The target is CheW from Geobacteraceae, an adaptor protein of bacterial chemotaxis. The site is a patch of strands and neighboring loops, where hydrophobic side chains lie among polar and charged ones.

The target sequence: MSEKAAHRDIQLVTFLMDGEEYGMDVMQVREIICLPEINRAQNAPPYLEGMINLRGSIVPVVSLRKRLGMPQVDHDLDTRIAVMMFGGSQVGFIIDSISEVMRVKPGEIQPASDTIGQNWIAGILNLERLVVVVDLEKLGVV

The starting binder, a nanobody: EVQLVESGGGLVQAGGSLRLSCVASGIPIDRMQLAWYRQPPGNERDWVATIPRRVTFYADSVKGRFTVSRDNAKNTLYLQMNSLEPEDTATYYCWDYKRKIWGQGTLVTVSS

Modelled complex:
Amino acid sequence: MSEKAAHRDIQLVTFLMDGEEYGMDVMQVREIICLPEINRAQNAPPYLEGMINLRGSIVPVVSLRKRLGMPQVDHDLDTRIAVMMFGGSQVGFIIDSISEVMRVKPGEIQPASDTIGQNWIAGILNLERLVVVVDLEKLGVV
Amino acid sequence: EVQLVESGGGLVQAGGSLRLSCVASGIPIDRMQLAWYRQPPGNERDWVATIPRRVTFYADSVKGRFTVSRDNAKNTLYLQMNSLEPEDTATYYCWDYKRKIWGQGTLVTVSS
């Protein structure tokens, strides 16, 4: 089984949060959707906005701004939900906007050095611009 | 108007230590994505360190010897350089990724 090809470039989907660019592994992204009506959950962590019905599957939706302690803003026409696949589970993350898909060589990502409680940050791309490479599964919301 | 001003460079013996400062004006430093770069004489600028949030990333050549920190009250980014080597001789620059602004640089010379 080849979950990840060891011999090929990595593709990142990049997105914006509070004017900062982040990248996530395209292989973890199920789909990117426009912001639908969200069924709010009672007695849930503050960052859990609620649930959506995605073609018969109930998917929890997380505000990434709230989970990361960023300033809250109103949603707009660029707001998206990134539906991620973590193992067998789906989780949606509200993001400010989608940016692009990037092809990067494995050596171009500078891995995270010693971190203090920020293991969801996997590395950076520091070439022409800064892209913070993240592993959203490590935020522990599922 | 955003400006970055580096200081703290000088002449230091190999094995010594030096702390550089990068004072930001115009914007609170905790709203900036900043980096340290250095330019050895006659060479291109090399990346030294980046601090996008509370996690700091270092070039392999400085890892374990250099430490980045911030003082939000003084609006200042620091680069603590320990165990300096002659190869660390360079002009050190502060860089703002969002605004594409360099500081003027501060010269560090490490003698044998």
């Amino acid at each position: 089984m080849s979950e990840k090809a060891a011999h090929r470039d990595i593709q990142l989907v990049t997105f914006l949060m509070d004017g900062e660019e982040y990248g996530m592994d395209v292989m973890q992204v199920r789909e990117i959707i426009c912001l639908p009506e969200i069924n709010r959950a009672q007695n849930a962590p503050p960052y859990l906005e609620g649930m959506i019905n995605l073609r018969g599957s109930i998917v929890p939706v997380v505000s990434l701004r709230k989970r990361l302690g960023m300033p809250q803003v109103d949603h707009d026409l660029d707001t998206r939900i990134a539906v991620m696949m973590f193992g067998g589970s789906q989780v949606g993350f509200i993001i400010d906007s989608i940016s692009e898909v990037m092809r990067v060589k494995p050596g171009e990502i500078q891995p995270a050095s010693d971190t203090i409680g920020q293991n969801w940050i996997a590395g950076i791309l520091n070439l022409e611009r800064l892209v913070v490479v993240v592993d959203l599964e490590k935020l522990g919301v599922v | 108007e955003v400006q970055l001003v580096e200081s703290g460079g000088g002449l230091v013996q190999a094995g010594g230590s030096l702390r550089l400062s990068c004072v930001a004006s115009g914007i609170p430093i905790d709203r900036m994505q900043l980096a340290w770069y250095r330019q050895p004489p006659g060479n291109e600028r090399d990346w030294v360190a980046t601090i996008p949030r509370r996690v700091t990333f270092y070039a392999d050549s400085v890892k374990g010897r250099f430490t980045v920190s911030r003082d939000n009250a003084k609006n200042t980014l620091y680069l603590q350089m320990n165990s300096l080597e002659p190869e660390d001789t360079a002009t050190y620059y502060c860089w703002d990724y969002k605004r594409k602004i360099w500081g003027q640089g501060t010269l560090v010379t490490v003698s044998s």

Every structure and binding change here is computed rather than measured. Numbering runs sequentially along each chain, with no antibody scheme.

At the start, the binder meets the target mainly through its second binding loop, CDR2, with further contacts from CDR1, CDR3 and the framework. Each step mutates the working design, meaning the best one so far.

The first step changes glutamine 33 to tyrosine in CDR1 and arginine 53 to methionine in CDR2. Gln33 rests against the target's Glu20 and Leu130, while Arg53 forms a salt bridge with Glu20. Through these mutations, predicted affinity falls. The model cannot place the variant reliably. Added bulk and the lost charge are both plausible causes, and neither mutation is kept.

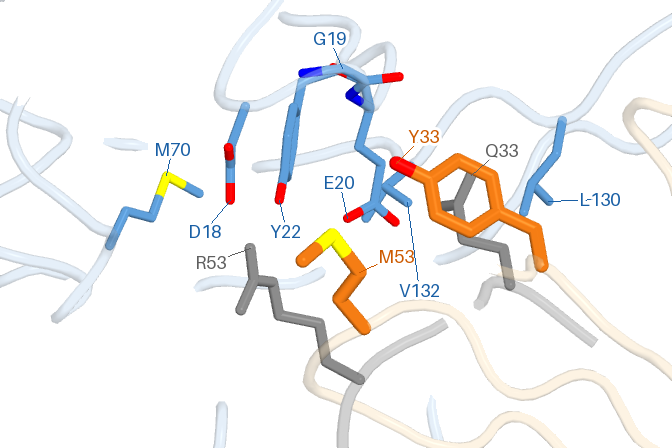
Glutamine 33 to tyrosine and arginine 53 to methionine, with old side chains gray, new ones orange, and target residues including Glu20 and Leu130 blue. Only one of the repeated predictions is pictured each time, with dashes for its possible hydrogen bonds; some don't hold up in repeat predictions, and the text doesn't count them.

Next come phenylalanine 57 to leucine in CDR2 and tyrosine 97 to glutamate in CDR3. Phe57 lies across the target's Pro111, Ala112, Ile121, Gly123 and Ile124. Tyr97 hydrogen-bonds to the target's Asn126 and touches Leu130. Applied together, the mutations yield a looser predicted binder. No dependable pose emerges to show which ring is missed more.

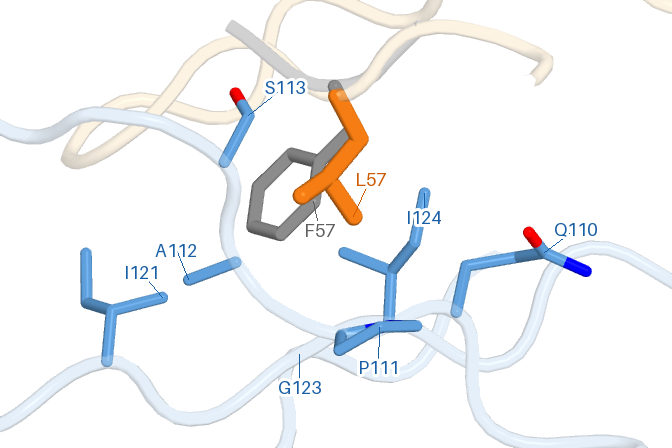
Phenylalanine 57 to leucine, overlaid on the earlier pose beside target Pro111, Ile121 and Ile124.

Arginine 54 to glutamate reverses the charge of a CDR2 residue that only grazes the target's Gln118. My read of the prediction is a probable gain in affinity, and this becomes the working design. Glu54 makes no lasting contact itself. Elsewhere, binder Thr56 gains a backbone-to-backbone hydrogen bond with target Ser113, binder Tyr58 settles against that serine, and binder Lys98 reaches target Glu20. The benefit may be indirect, through how the loop sits.

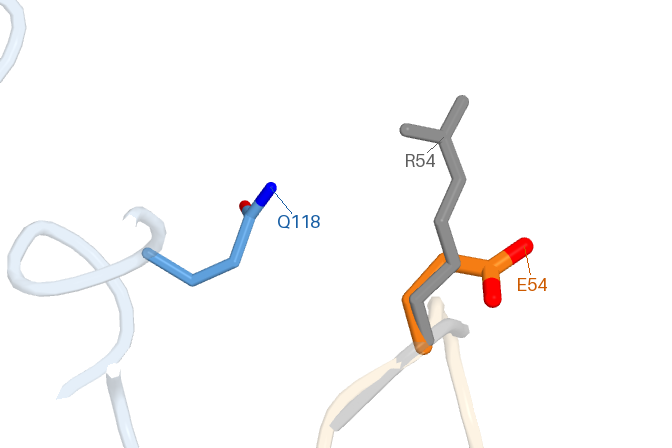
Arginine 54 to glutamate, with target Gln118.

Phenylalanine 57 to proline replaces the ring covering the target's Pro111, Ala112, Gly123 and Ile124. The computed verdict is sharply reduced binding, with no trustworthy pose. Proline offers much less surface and constrains the backbone, and either could be responsible.

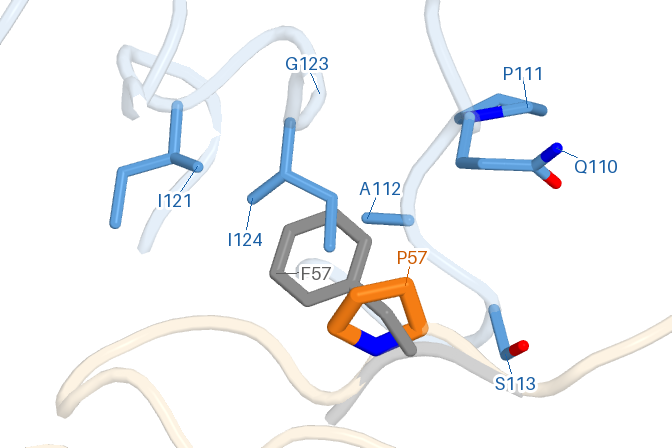
Phenylalanine 57 to proline, overlaid on the earlier pose beside target Pro111, Ala112 and Ile124.

Glutamine 33 to asparagine shortens the side chain touching the target's Glu20 and Leu130. With this change, modelled affinity falls. Asn33 keeps both contacts and adds a hydrogen bond to Glu20, but binder Thr50 loses target Ile124 and Leu130, and binder Lys98 loses a salt bridge to Glu20. The shorter reach may pull its neighbors out of position.

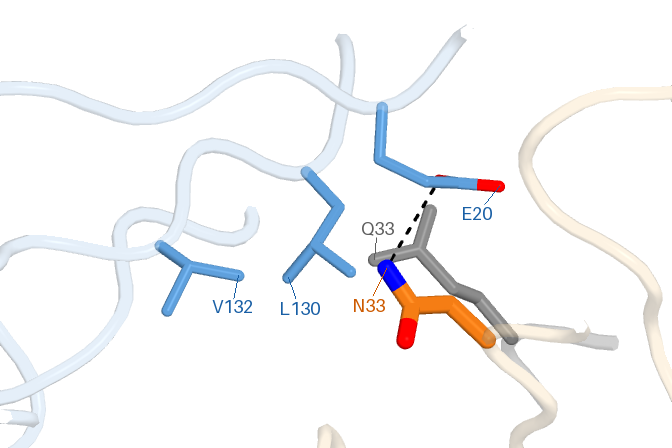
Glutamine 33 to asparagine, with target Glu20, Leu130 and Val132.

Threonine 50 to isoleucine puts a greasier residue where CDR2 meets the target's Ile124 and Leu130. It yields a binder predicted to be about equal to the working design, and is not kept. Ile50 adds target Asn126 and binder Val55 picks up target Thr115, but the recently gained Ser113 contacts disappear. Gains and losses may cancel.

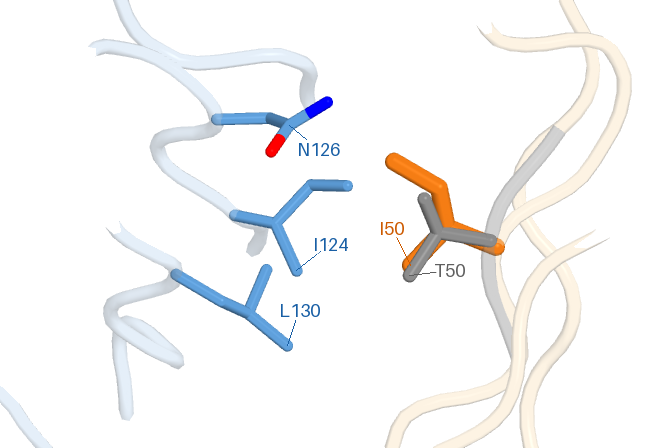
Threonine 50 to isoleucine, with target Ile124, Asn126 and Leu130.

Tyrosine 97 to proline alters the CDR3 residue that hydrogen-bonds to the target's Asn126 and leans on Leu130. I read the model as showing a large loss in affinity. It finds no convincing placement. Proline has neither the aromatic ring nor the hydroxyl, and it may also distort the loop.

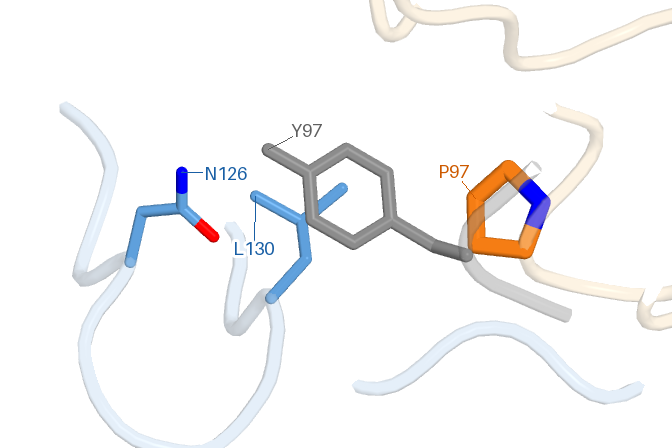
Tyrosine 97 to proline, with target Asn126 and Leu130.

Glutamine 33 to tyrosine now appears alone, again replacing the contact with the target's Glu20 and Leu130. The verdict is greatly reduced predicted binding. The pose is too uncertain to inspect, though a rigid ring may be too bulky for the space glutamine occupies.

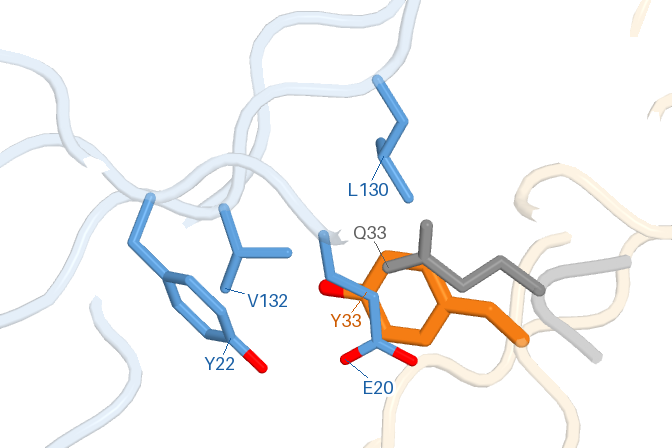
Glutamine 33 to tyrosine, with target Glu20, Tyr22 and Leu130.

Glutamine 33 to threonine puts a short, branched residue at that same contact with Glu20 and Leu130. Through this mutation, expected affinity drops. Thr33 hydrogen-bonds to target Glu20 but no longer reaches Leu130, and the binder loses, among other contacts, its Arg53 salt bridge. Taken with asparagine and tyrosine, this suggests that the position suits a long, slim side chain.

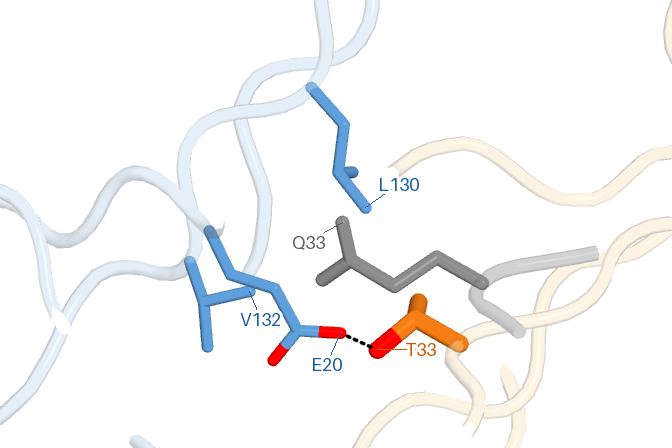
Glutamine 33 to threonine, with target Glu20, Leu130 and Val132.

Proline 52 to tryptophan enlarges a CDR2 residue that touches only the target's Val132. Applied to this binder, it yields much tighter predicted binding and joins the working design. Trp52 spreads over the target's Glu20, Tyr22, Ile121, Leu130 and Val132, and both it and binder Gln33 now hydrogen-bond to Glu20. Tryptophan probably fits because its broad ring covers hydrophobic surface that proline left open, while its NH can serve the acid at the edge.

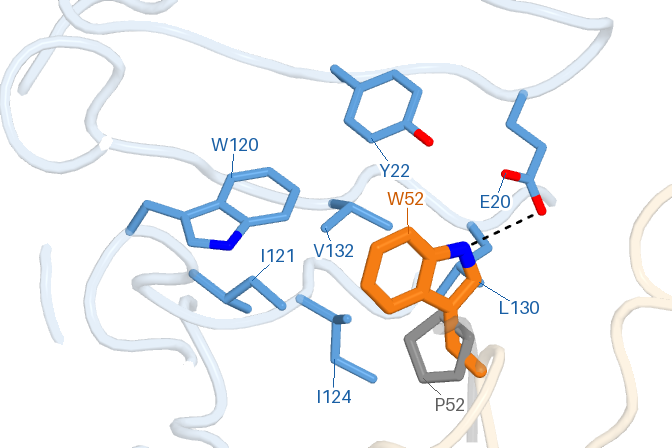
Proline 52 to tryptophan, with target Glu20, Tyr22, Ile121, Leu130 and Val132.

Arginine 53 to lysine exchanges the salt-bridge partner of the target's Glu20. My read is probably no real difference in computed affinity, so the working design stands. Lys53 makes the same bridge, suggesting that charge matters more here than shape.

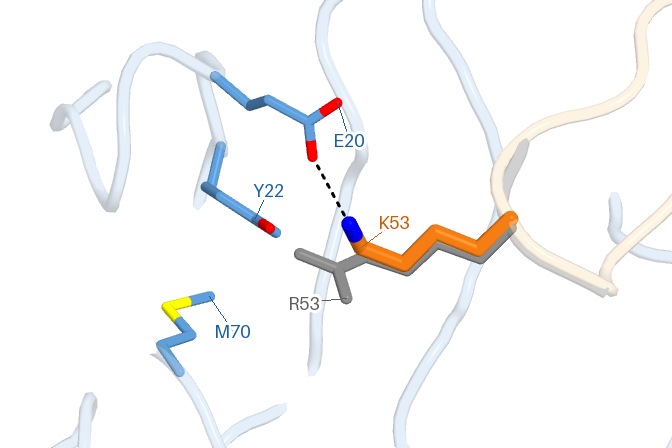
Arginine 53 to lysine, with target Glu20, Tyr22 and Met70.

Valine 55 to methionine lengthens a CDR2 residue that lightly brushes the target's Ala112, Gln118 and Ile121. The modelled verdict is essentially unchanged binding, and valine stays. Met55 sits more firmly against those residues, but binder Phe57 loses Ile121, so the two may be competing for the same surface.

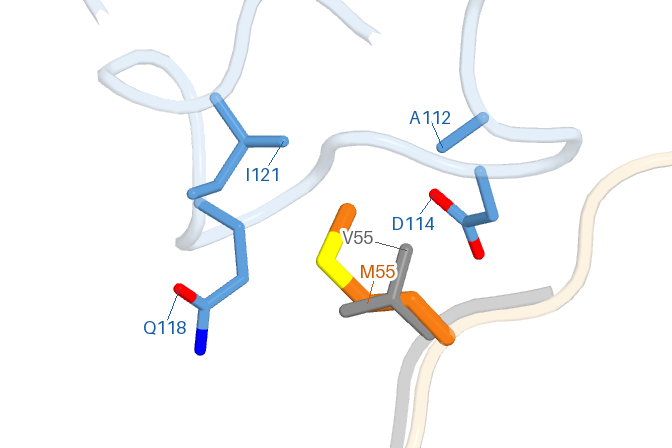
Valine 55 to methionine, with target Ala112, Gln118 and Ile121.

The next step pairs phenylalanine 57 to serine with tyrosine 97 to serine. Phe57 covers the target patch around Ala112 and Ile124, while Tyr97 hydrogen-bonds to target Asn126 and now touches Arg129 and Leu130. With these mutations, predicted affinity falls steeply. The model settles on no clear pose. Small polar residues presumably cannot replace the rings' packing, though the two effects cannot be separated.

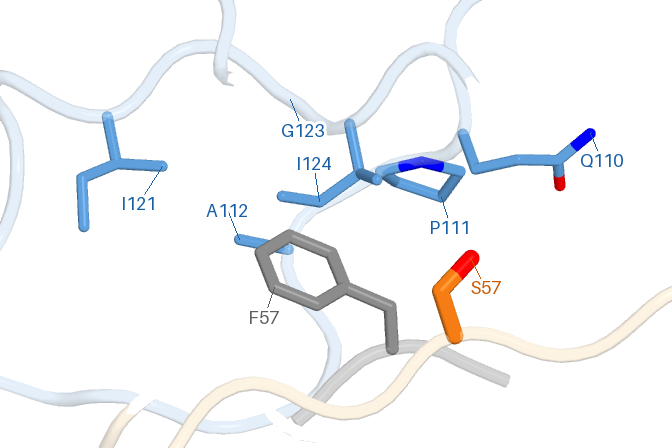
Phenylalanine 57 to serine, with target Pro111, Ile121 and Ile124.

Leucine 34 to proline in CDR1 arrives with arginine 53 to lysine. Leu34 has no persistent target contact, and Arg53 pairs with the target's Glu20. Together they yield a tighter predicted binder, and both are carried forward. Lys53 keeps the bridge, Pro34 makes no regular contact, and binder Tyr97 loses its hydrogen bond to target Asn126. Lysine alone made little difference, which points to the proline or the combination, but the contacts do not explain the gain.

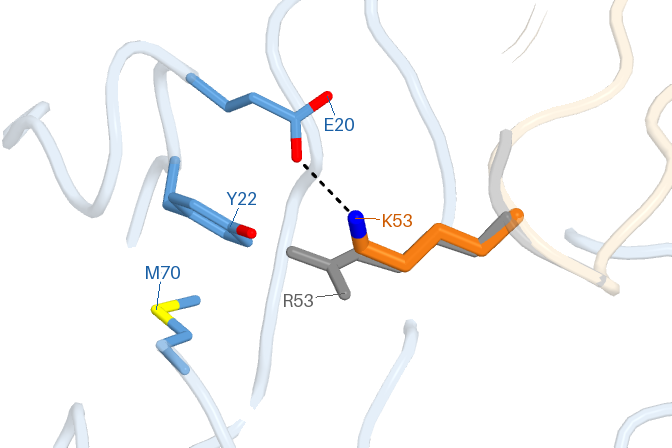
Arginine 53 to lysine, with target Glu20, Tyr22 and Met70.

Phenylalanine 57 to leucine returns on its own, where the ring spans the target's Pro111, Ala112, Ile121, Gly123 and Ile124. My read of this prediction is a large loss in affinity. Leu57 keeps Ala112 and Ile124 and adds Gln110, but gives up the rest. Binder Thr50 also leaves Ile124, and binder Thr56 loses its backbone-to-backbone bond with target Ser113. The patch seems to need a broad, flat side chain, beyond mere hydrophobicity.

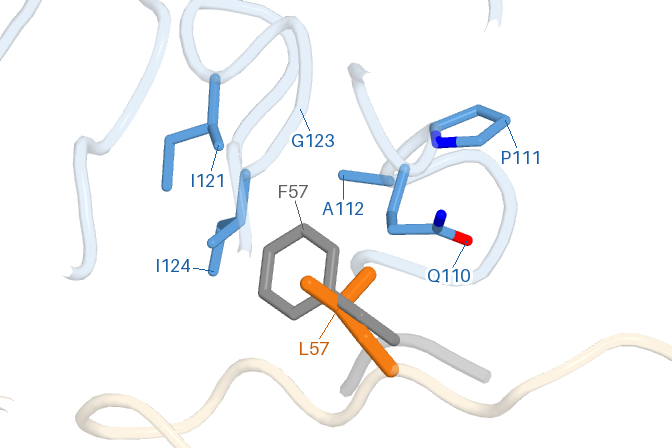
Phenylalanine 57 to leucine, with target Gln110, Ala112 and Ile124.

Tyrosine 58 to aspartate in CDR2 comes with tyrosine 97 to aspartate. Tyr58 rests on the target's Ser113, and Tyr97 on its Asn126, Arg129 and Leu130. The computed verdict is much weaker binding, without a reliable pose. Lost aromatic surface and the cost of burying charge may both contribute, and neither mutation can be singled out.

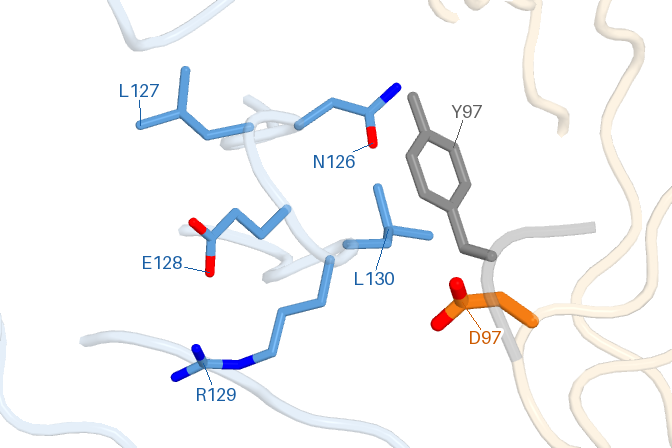
Tyrosine 97 to aspartate, with target Asn126, Arg129 and Leu130.

The best design overall carries leucine 34 to proline, proline 52 to tryptophan, arginine 53 to lysine and arginine 54 to glutamate. It is predicted to bind far better than the start, with a confidently modelled interface.

Its sequence: EVQLVESGGGLVQAGGSLRLSCVASGIPIDRMQPAWYRQPPGNERDWVATIWKEVTFYADSVKGRFTVSRDNAKNTLYLQMNSLEPEDTATYYCWDYKRKIWGQGTLVTVSS

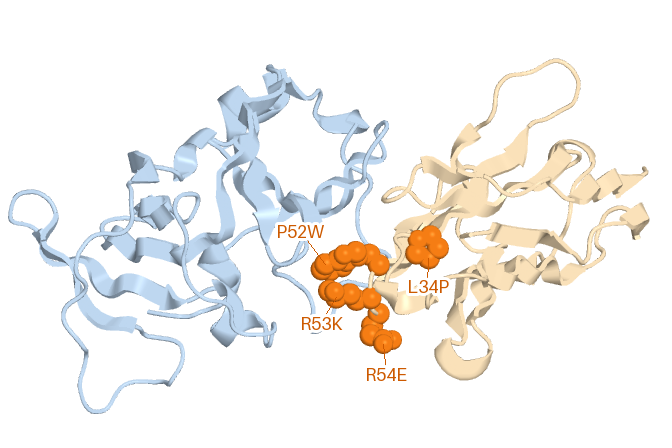
The final complex, with the target pale blue, the binder pale orange and the mutated side chains as orange spheres.

The predictions favor a binder that covers CheW's hydrophobic surface with aromatic rings. Tryptophan at 52 spans the target's Tyr22, Ile121, Leu130 and Val132, and phenylalanine at 57 covers the patch around Pro111 and Ile124. Tyrosine at 97, against the target's Asn126, Arg129 and Leu130, also looks worth keeping, although only proline was tested there alone.

Around the target's Glu20, the favored partners are glutamine at 33 and a positive charge at 53, either lysine or arginine. Binder Thr56's backbone bond to target Ser113 accompanies the better designs. Glutamate at 54, and possibly proline at 34, seem to help indirectly, while larger hydrophobic residues at 50 and 55 bring no clear benefit. The predictions argue against shrinking 57, putting proline at 57 or 97, and making 33 shorter or bulkier.